# Editing a nanobody against N(4)-acetylcytidine amidohydrolase

The starting design was a 115-residue nanobody directed at N(4)-acetylcytidine amidohydrolase from Gammaproteobacteria.

Target sequence: MASTAIVPTDITFFERLIPSILAGIKVITIRDEAESHYKPNTIVDLLSNEHGTYYGKLQIISVSPLNFNEINEFHAQQEGMNLPTLKALIKDIYPTTENLYLIEYKLIQ

Starting design: EVQLVESGGGLVQTGDSLRLSCAASGSISDADVMAWFRQAPGKQRELVARVLNSGNKDYADFAKVRFTISRDTAKQTVYLQMSSLRPEDTAVYYCAVVIDFDLYWGQGTQVTVSS

The two are predicted to dock like this:
Amino acid sequence: MASTAIVPTDITFFERLIPSILAGIKVITIRDEAESHYKPNTIVDLLSNEHGTYYGKLQIISVSPLNFNEINEFHAQQEGMNLPTLKALIKDIYPTTENLYLIEYKLIQ
Amino acid sequence: EVQLVESGGGLVQTGDSLRLSCAASGSISDADVMAWFRQAPGKQRELVARVLNSGNKDYADFAKVRFTISRDTAKQTVYLQMSSLRPEDTAVYYCAVVIDFDLYWGQGTQVTVSS
Repeated sequence: MASTAIVPTDITFFERLIPSILAGIKVITIRDEAESHYKPNTIVDLLSNEHGTYYGKLQIISVSPLNFNEINEFHAQQEGMNLPTLKALIKDIYPTTENLYLIEYKLIQ
Repeated sequence: EVQLVESGGGLVQTGDSLRLSCAASGSISDADVMAWFRQAPGKQRELVARVLNSGNKDYADFAKVRFTISRDTAKQTVYLQMSSLRPEDTAVYYCAVVIDFDLYWGQGTQVTVSS
């Protein structure tokens, strides 16, 4: 196994999700394997996906595997959206991916 | 567009109880999250409590024992019942609602707790 993975220094979100992150309502993100290489206790720049606008910094708290069928009300709470909405969003982004990663973060003030 | 109006704030004494209300001008039946935040002078705004559409509730550590969030879906209203108030609870309290990824804020209501 080649150790060529680069620890990311930023994380992007759609612009409309940014207000909930800055308010501390959305404190997790669920990503596929390609976007799962964050390291706990590192700090990353919070950027919008659409324009790369900088909104602040997040500290990565944890990264762990999460199957789509394990997504539940706790994840919905941490995402700041109801569970059907969360599952629909994930299937829109990752229509064929069942093996996902839960990334927990906090806003650095 | 949803407009949120908080009410129920005021000047009270240590140990008193107070109920804050947040009335929405439009439908919040499908709101993903309804929440209360507070901001004391010179401090950053902080989450007090939130309730999801499912009814699940989450509280900040300082609020877990003394505060209760609830909602009345028929009245499009969310409440924050505060008991055993302390001077450190003095802040402007804000209602917030997330609907379809959009975050709406009220104007805030002042709560002042004297010794």

All structures and changes in binding were computed, not measured. Numbering is sequential along each chain rather than by antibody convention.

In the binder's CDR1, D32 and V33 lay against target G80, M81 and N82. CDR2 reached target I25, E73, A76 and Q77. In CDR3, F101 and L103 rested on a patch including target R16, L17 and P19, while framework residues F37, Q44 and W105 met target A23, I25 and Q109. This design was the first baseline, the best so far against which each step was compared.

## 1. D30→N

Binder D30, in CDR1, only grazed target N82. With D30→N in place, the target was predicted to be engaged about as well as by the baseline, which was kept. The asparagine made no lasting contact, and binder Q44 lost its hydrogen bond to target Q109. The charge at position 30 appeared dispensable.

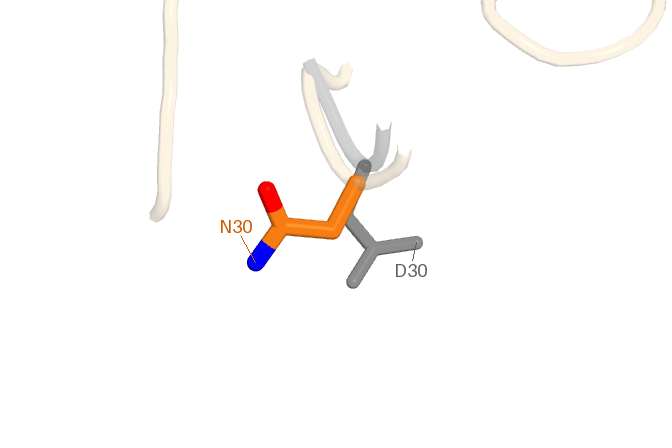
D30→N, with the old side chain gray and the new one orange; target residues, blue in other close-ups, are too distant to appear. These views use one predicted model apiece and draw its polar contacts as dashes; the discussion ignores those that don't recur across predictions.

## 2. V33→R and D58→Y

Binder V33 rested on target G80, and binder D58 lay against target Q77 and hydrogen-bonded to it. The two edits were expected to lower affinity sharply and were dropped. The binder could no longer be placed reliably. Arginine may have crowded the surface near target G80, but neither edit was tested alone.

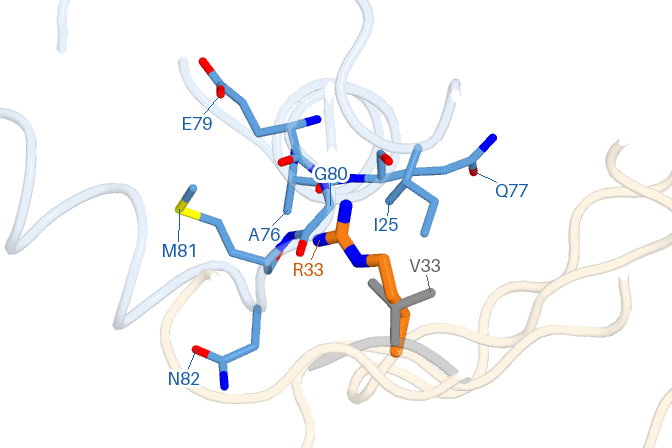
V33→R laid onto the baseline pose, near target E79, G80 and M81.

## 3. N53→G and S54→A

In CDR2, N53 brushed target N82 and S54 hydrogen-bonded to target E73. After both edits, the binder showed a predicted loss in affinity, so the baseline stood. No dependable pose emerged. Either removing the serine hydroxyl or loosening the loop with glycine could have been responsible.

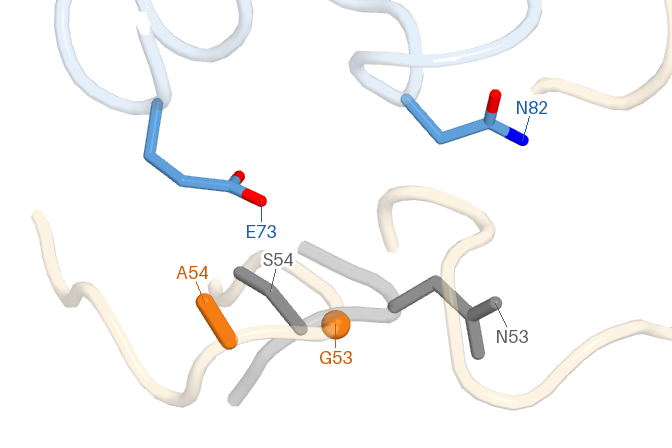
N53→G and S54→A, with target E73 and N82.

## 4. F101→E

Binder F101 nestled among target R16, L17, M81, T85 and L89. Modelled binding after F101→E was weaker, and the edit was discarded. Glutamate still touched R16 and L17 and formed a salt bridge with R16, but lost the other partners. The bridge probably did not repay the cost of putting a charge in a largely nonpolar patch.

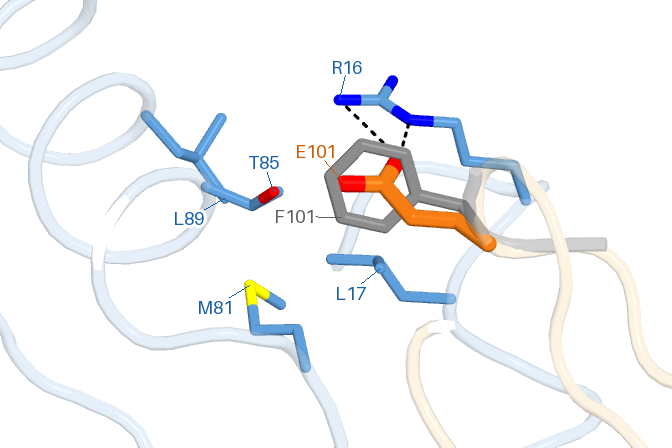
F101→E among target R16, L17, M81, T85 and L89.

## 5. D32→N and V98→A

Binder D32 leaned on target M81 and hydrogen-bonded to the backbone and side chain of N82. V98, in CDR3, skimmed target S20, I25 and G80. Had the binder taken on both edits, the predicted result would have been a large loss of binding, so neither was kept. The pose was uncertain. Weakened hydrogen bonding or lost support beneath CDR3 were both plausible causes.

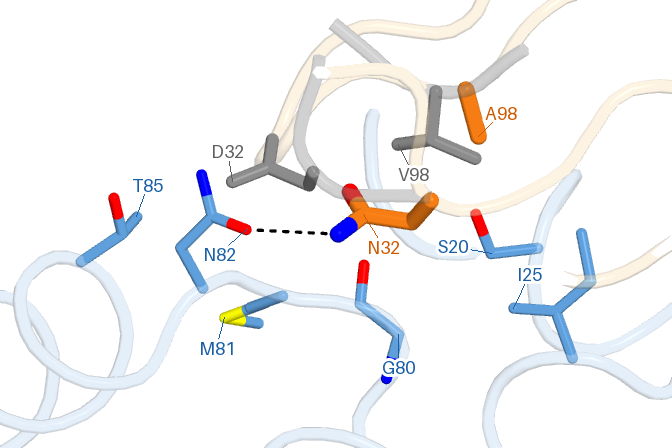
D32→N and V98→A, with target S20, I25, G80, M81 and N82.

## 6. F101→Q

This edit replaced the binder ring lying between target R16, L17, M81, T85 and L89 with a neutral amide. With F101→Q, the modelled complex stayed about as strong as before, and the baseline was unchanged. Glutamine held only R16 and L17. Its advantage over similarly sized glutamate suggested that charge had cost more than losing the ring.

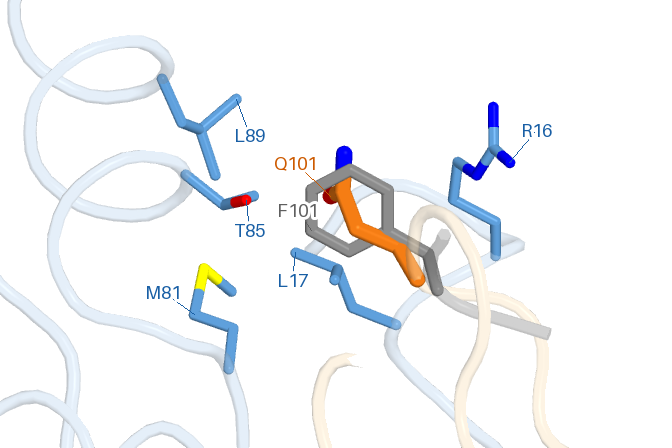
F101→Q beside target R16, L17 and M81.

## 7. L103→Y

Binder L103, in CDR3, sat against target P19. With L103→Y in place, predicted engagement was far poorer than the baseline's, and leucine stayed. No trustworthy pose was found, so it remained an inference that tyrosine was too bulky beside this target helix.

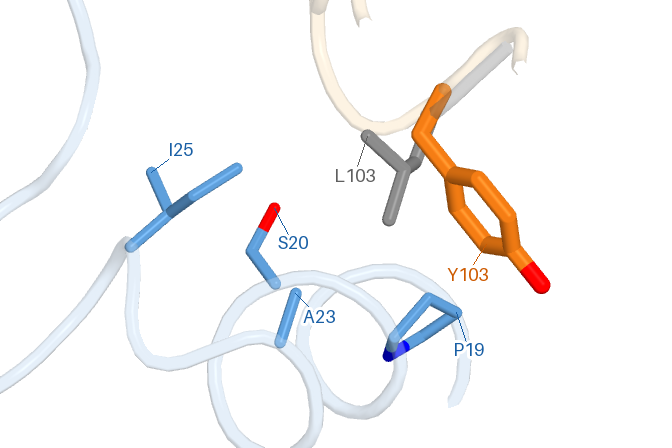
L103→Y laid onto the baseline pose, with target P19, S20, A23 and I25.

## 8. L52→Y

In CDR2, L52 covered target A76 and Q77. L52→Y was expected to leave affinity roughly intact and was not adopted. Tyrosine touched only Q77, while binder S54 and D58 lost their hydrogen bonds to target E73 and Q77. The broad ring may have offset those losses.

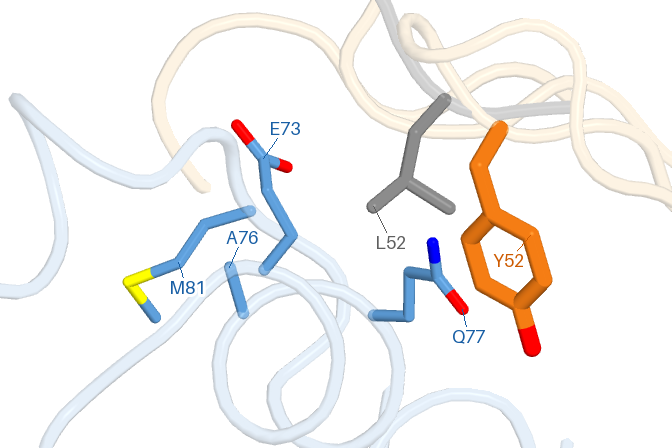
L52→Y, with target E73, A76, Q77 and M81.

## 9. D32→E and R50→L

Binder D32 held target M81 and N82, while R50, in CDR2, hydrogen-bonded to the backbone of target I25. After these edits, computed affinity fell far below the baseline's, and both were dropped. The binder's placement was unresolved. Glutamate may have been too long, and leucine's side chain cannot donate a hydrogen bond, but this step could not separate the effects.

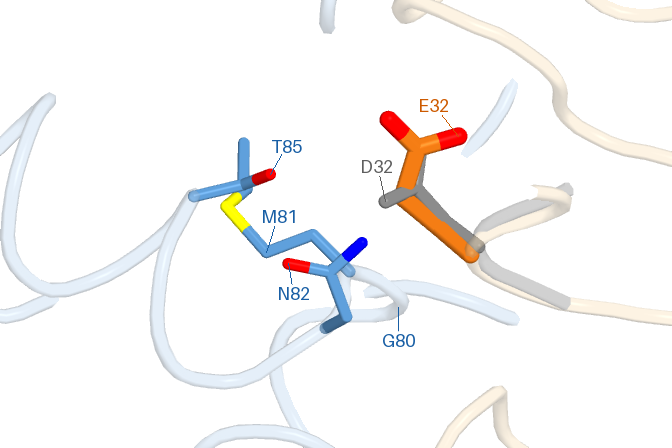
D32→E laid onto the baseline pose, near target G80, M81, N82 and T85.

## 10. F101→W

This edit enlarged the binder ring that contacted target R16, L17, M81, T85 and L89. Predicted binding after F101→W was weaker, so phenylalanine remained. Tryptophan kept R16, L17 and L89 but lost M81 and T85. Although binder D102 gained a salt bridge with target R16, the larger ring seemed to fit the patch less well.

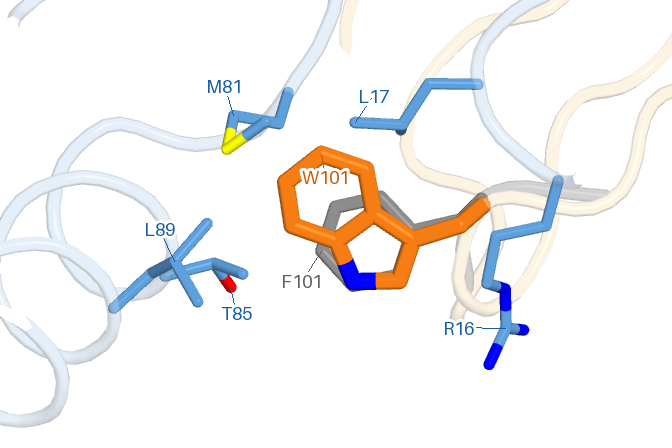
F101→W among target R16, L17, M81, T85 and L89.

## 11. L103→P

Binder L103 had target P19 as its partner. Had the binder taken on L103→P, the expected result would have been little change in binding, and the baseline stood. Proline touched target P19 and A23. Binder R50 gained a hydrogen bond to target Q78, while binder Q44 and D58 lost theirs. A compact nonpolar residue apparently fitted where tyrosine had not.

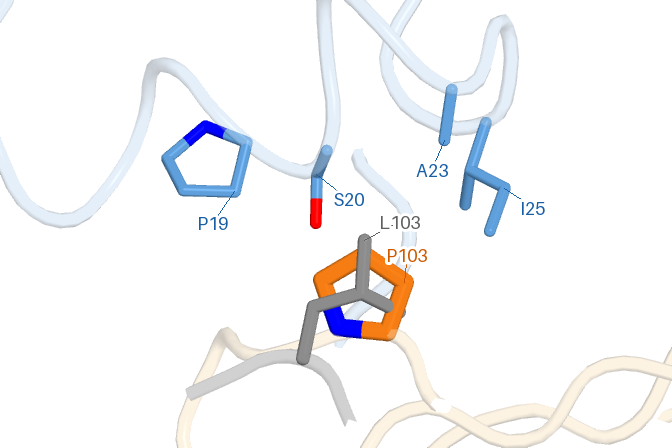
L103→P, with target P19, S20, A23 and I25.

## 12. D32→R

Binder D32 lay on target M81 and accepted hydrogen bonds from N82. Owing to D32→R, the modelled complex weakened greatly, and the edit was rejected. No reliable pose remained. A long, positive hydrogen-bond donor was probably a poor substitute for a short acceptor.

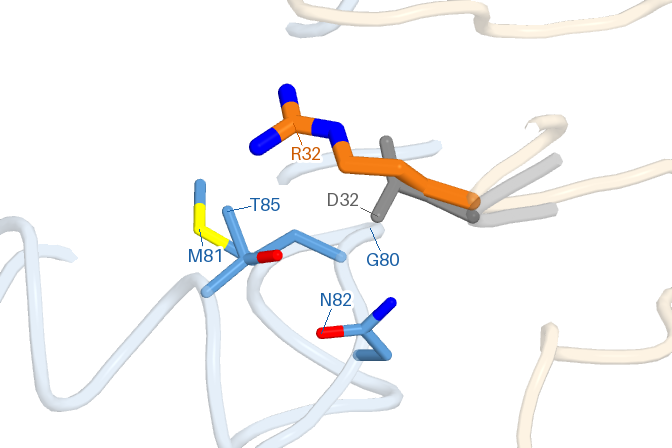
D32→R near target G80, M81, N82 and T85.

## 13. R50→Q

Binder R50 donated a hydrogen bond to the target backbone at I25. With R50→Q in place, the target was predicted to be engaged far worse than by the baseline, so arginine stayed. The binder could not be positioned with confidence. Glutamine can also donate hydrogen bonds, which suggested that arginine's reach or charge mattered.

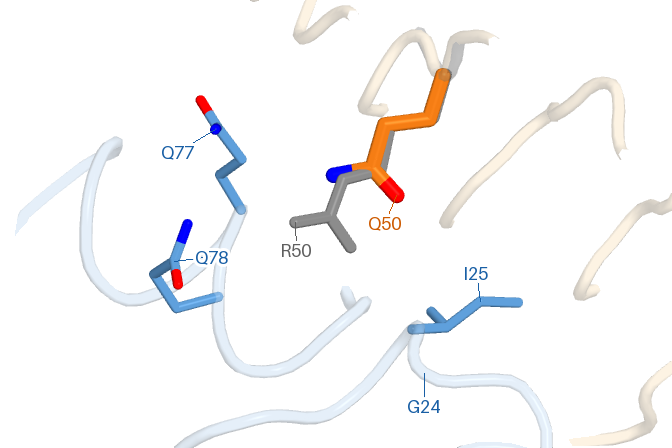
R50→Q laid onto the baseline pose, with target G24, I25, Q77 and Q78.

## 14. F101→S

Binder F101 spanned target R16, L17, M81, T85 and L89. F101→S was expected to lower affinity and was set aside. Serine merely grazed R16 and L17, and binder F37, Q44 and D58 also lost some packing. Though neutral like glutamine, serine was probably too short to cover the patch.

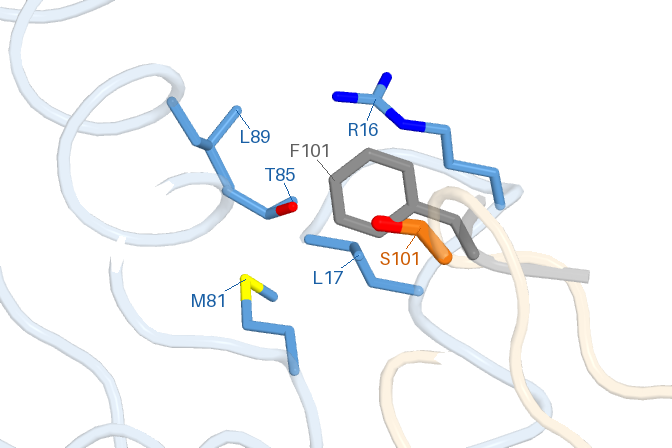
F101→S, with target R16, L17 and M81.

## 15. D30→G

Binder D30 made only glancing contact with target N82. After D30→G, predicted affinity was about level with the baseline, which was retained. Glycine had no steady partner, and framework contacts from F37 to target A23 and from Q44 to target Q109 disappeared. These contacts, like position 30 itself, seemed to contribute little.

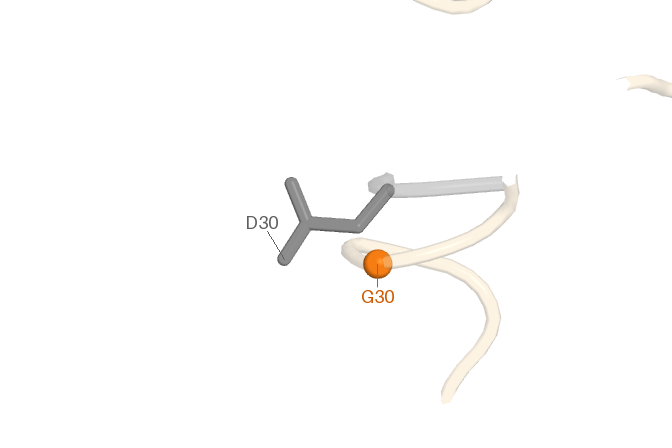
D30→G, with no target residue near enough to draw.

## 16. N56→S

In CDR2, N56 scarcely reached target E73. Computed binding after N56→S was stronger, and this variant became the baseline. Serine settled against E73 and hydrogen-bonded to target Q77 through both its backbone and its side chain. The backbone of binder N53 gained a hydrogen bond to target N82, although binder Q44 and D58 lost theirs to Q109 and Q77. The smaller residue may have let CDR2 sit closer to the target helix.

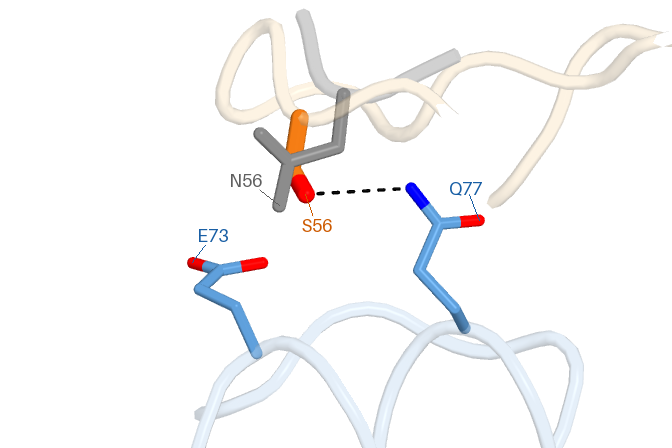
N56→S, with target E73 and Q77.

## 17. M34→L and N53→Q

In the baseline carrying S56, CDR1 residue M34 had no persistent target contact, and binder N53 bonded to target N82 through its own backbone. Once the binder took on both edits, the predicted result was improved binding, and both were kept. Q53 retained the backbone bond and added packing and a side-chain hydrogen bond with N82, while binder D32 stopped packing against that residue. L34 still made no steady contact. Glutamine's extra reach was a plausible cause, but an internal effect of leucine could not be excluded.

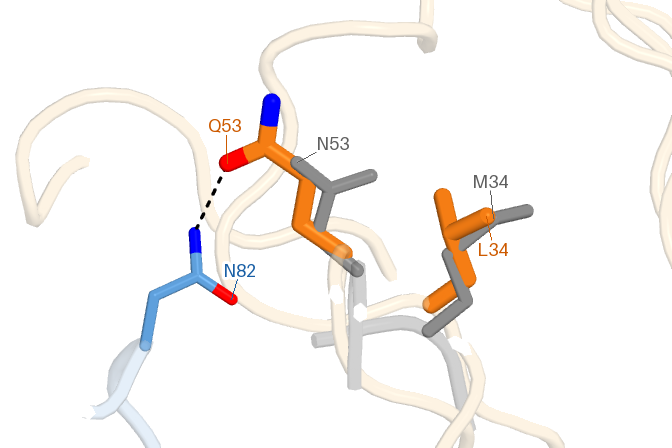
M34→L and N53→Q, with target N82.

## The resulting design

The best design carried M34→L, N53→Q and N56→S. Its predicted binding was far better than the starting design's, with moderate confidence in the interface.

Final design: EVQLVESGGGLVQTGDSLRLSCAASGSISDADVLAWFRQAPGKQRELVARVLQSGSKDYADFAKVRFTISRDTAKQTVYLQMSSLRPEDTAVYYCAVVIDFDLYWGQGTQVTVSS

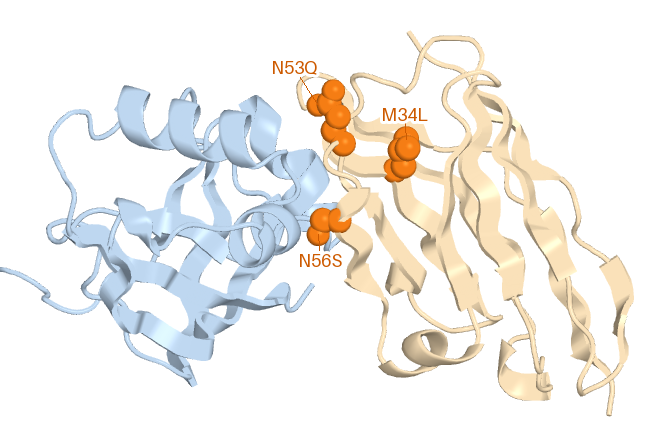
The final complex, with the target pale blue, the binder pale orange and side chains that differ from the start as orange spheres.

## What this target wants from a binder

The predictions favored a hydrogen-bonding CDR2 along the target helix bearing E73, Q77 and Q78. That meant arginine at binder position 50, which also reached the target's I25 backbone, and a small serine at 56 facing Q77. Serine at 54 and glutamine at 53 looked useful toward target E73 and N82, though both, like leucine at 34, were tested only in paired edits. In CDR1, the favored residue at 32 was aspartate, against target M81 and N82.

In CDR3, the predictions favored an uncharged, medium-sized side chain at 101, phenylalanine or glutamine, over target R16 and L17, and leucine or proline at 103 against P19. Binder position 30 was permissive, and 52 tolerated tyrosine. The edits to avoid, on these predictions, were reversing the charge at 32, making 50 shorter and neutral, placing tyrosine at 103, and giving 101 an acidic, tiny or oversized side chain.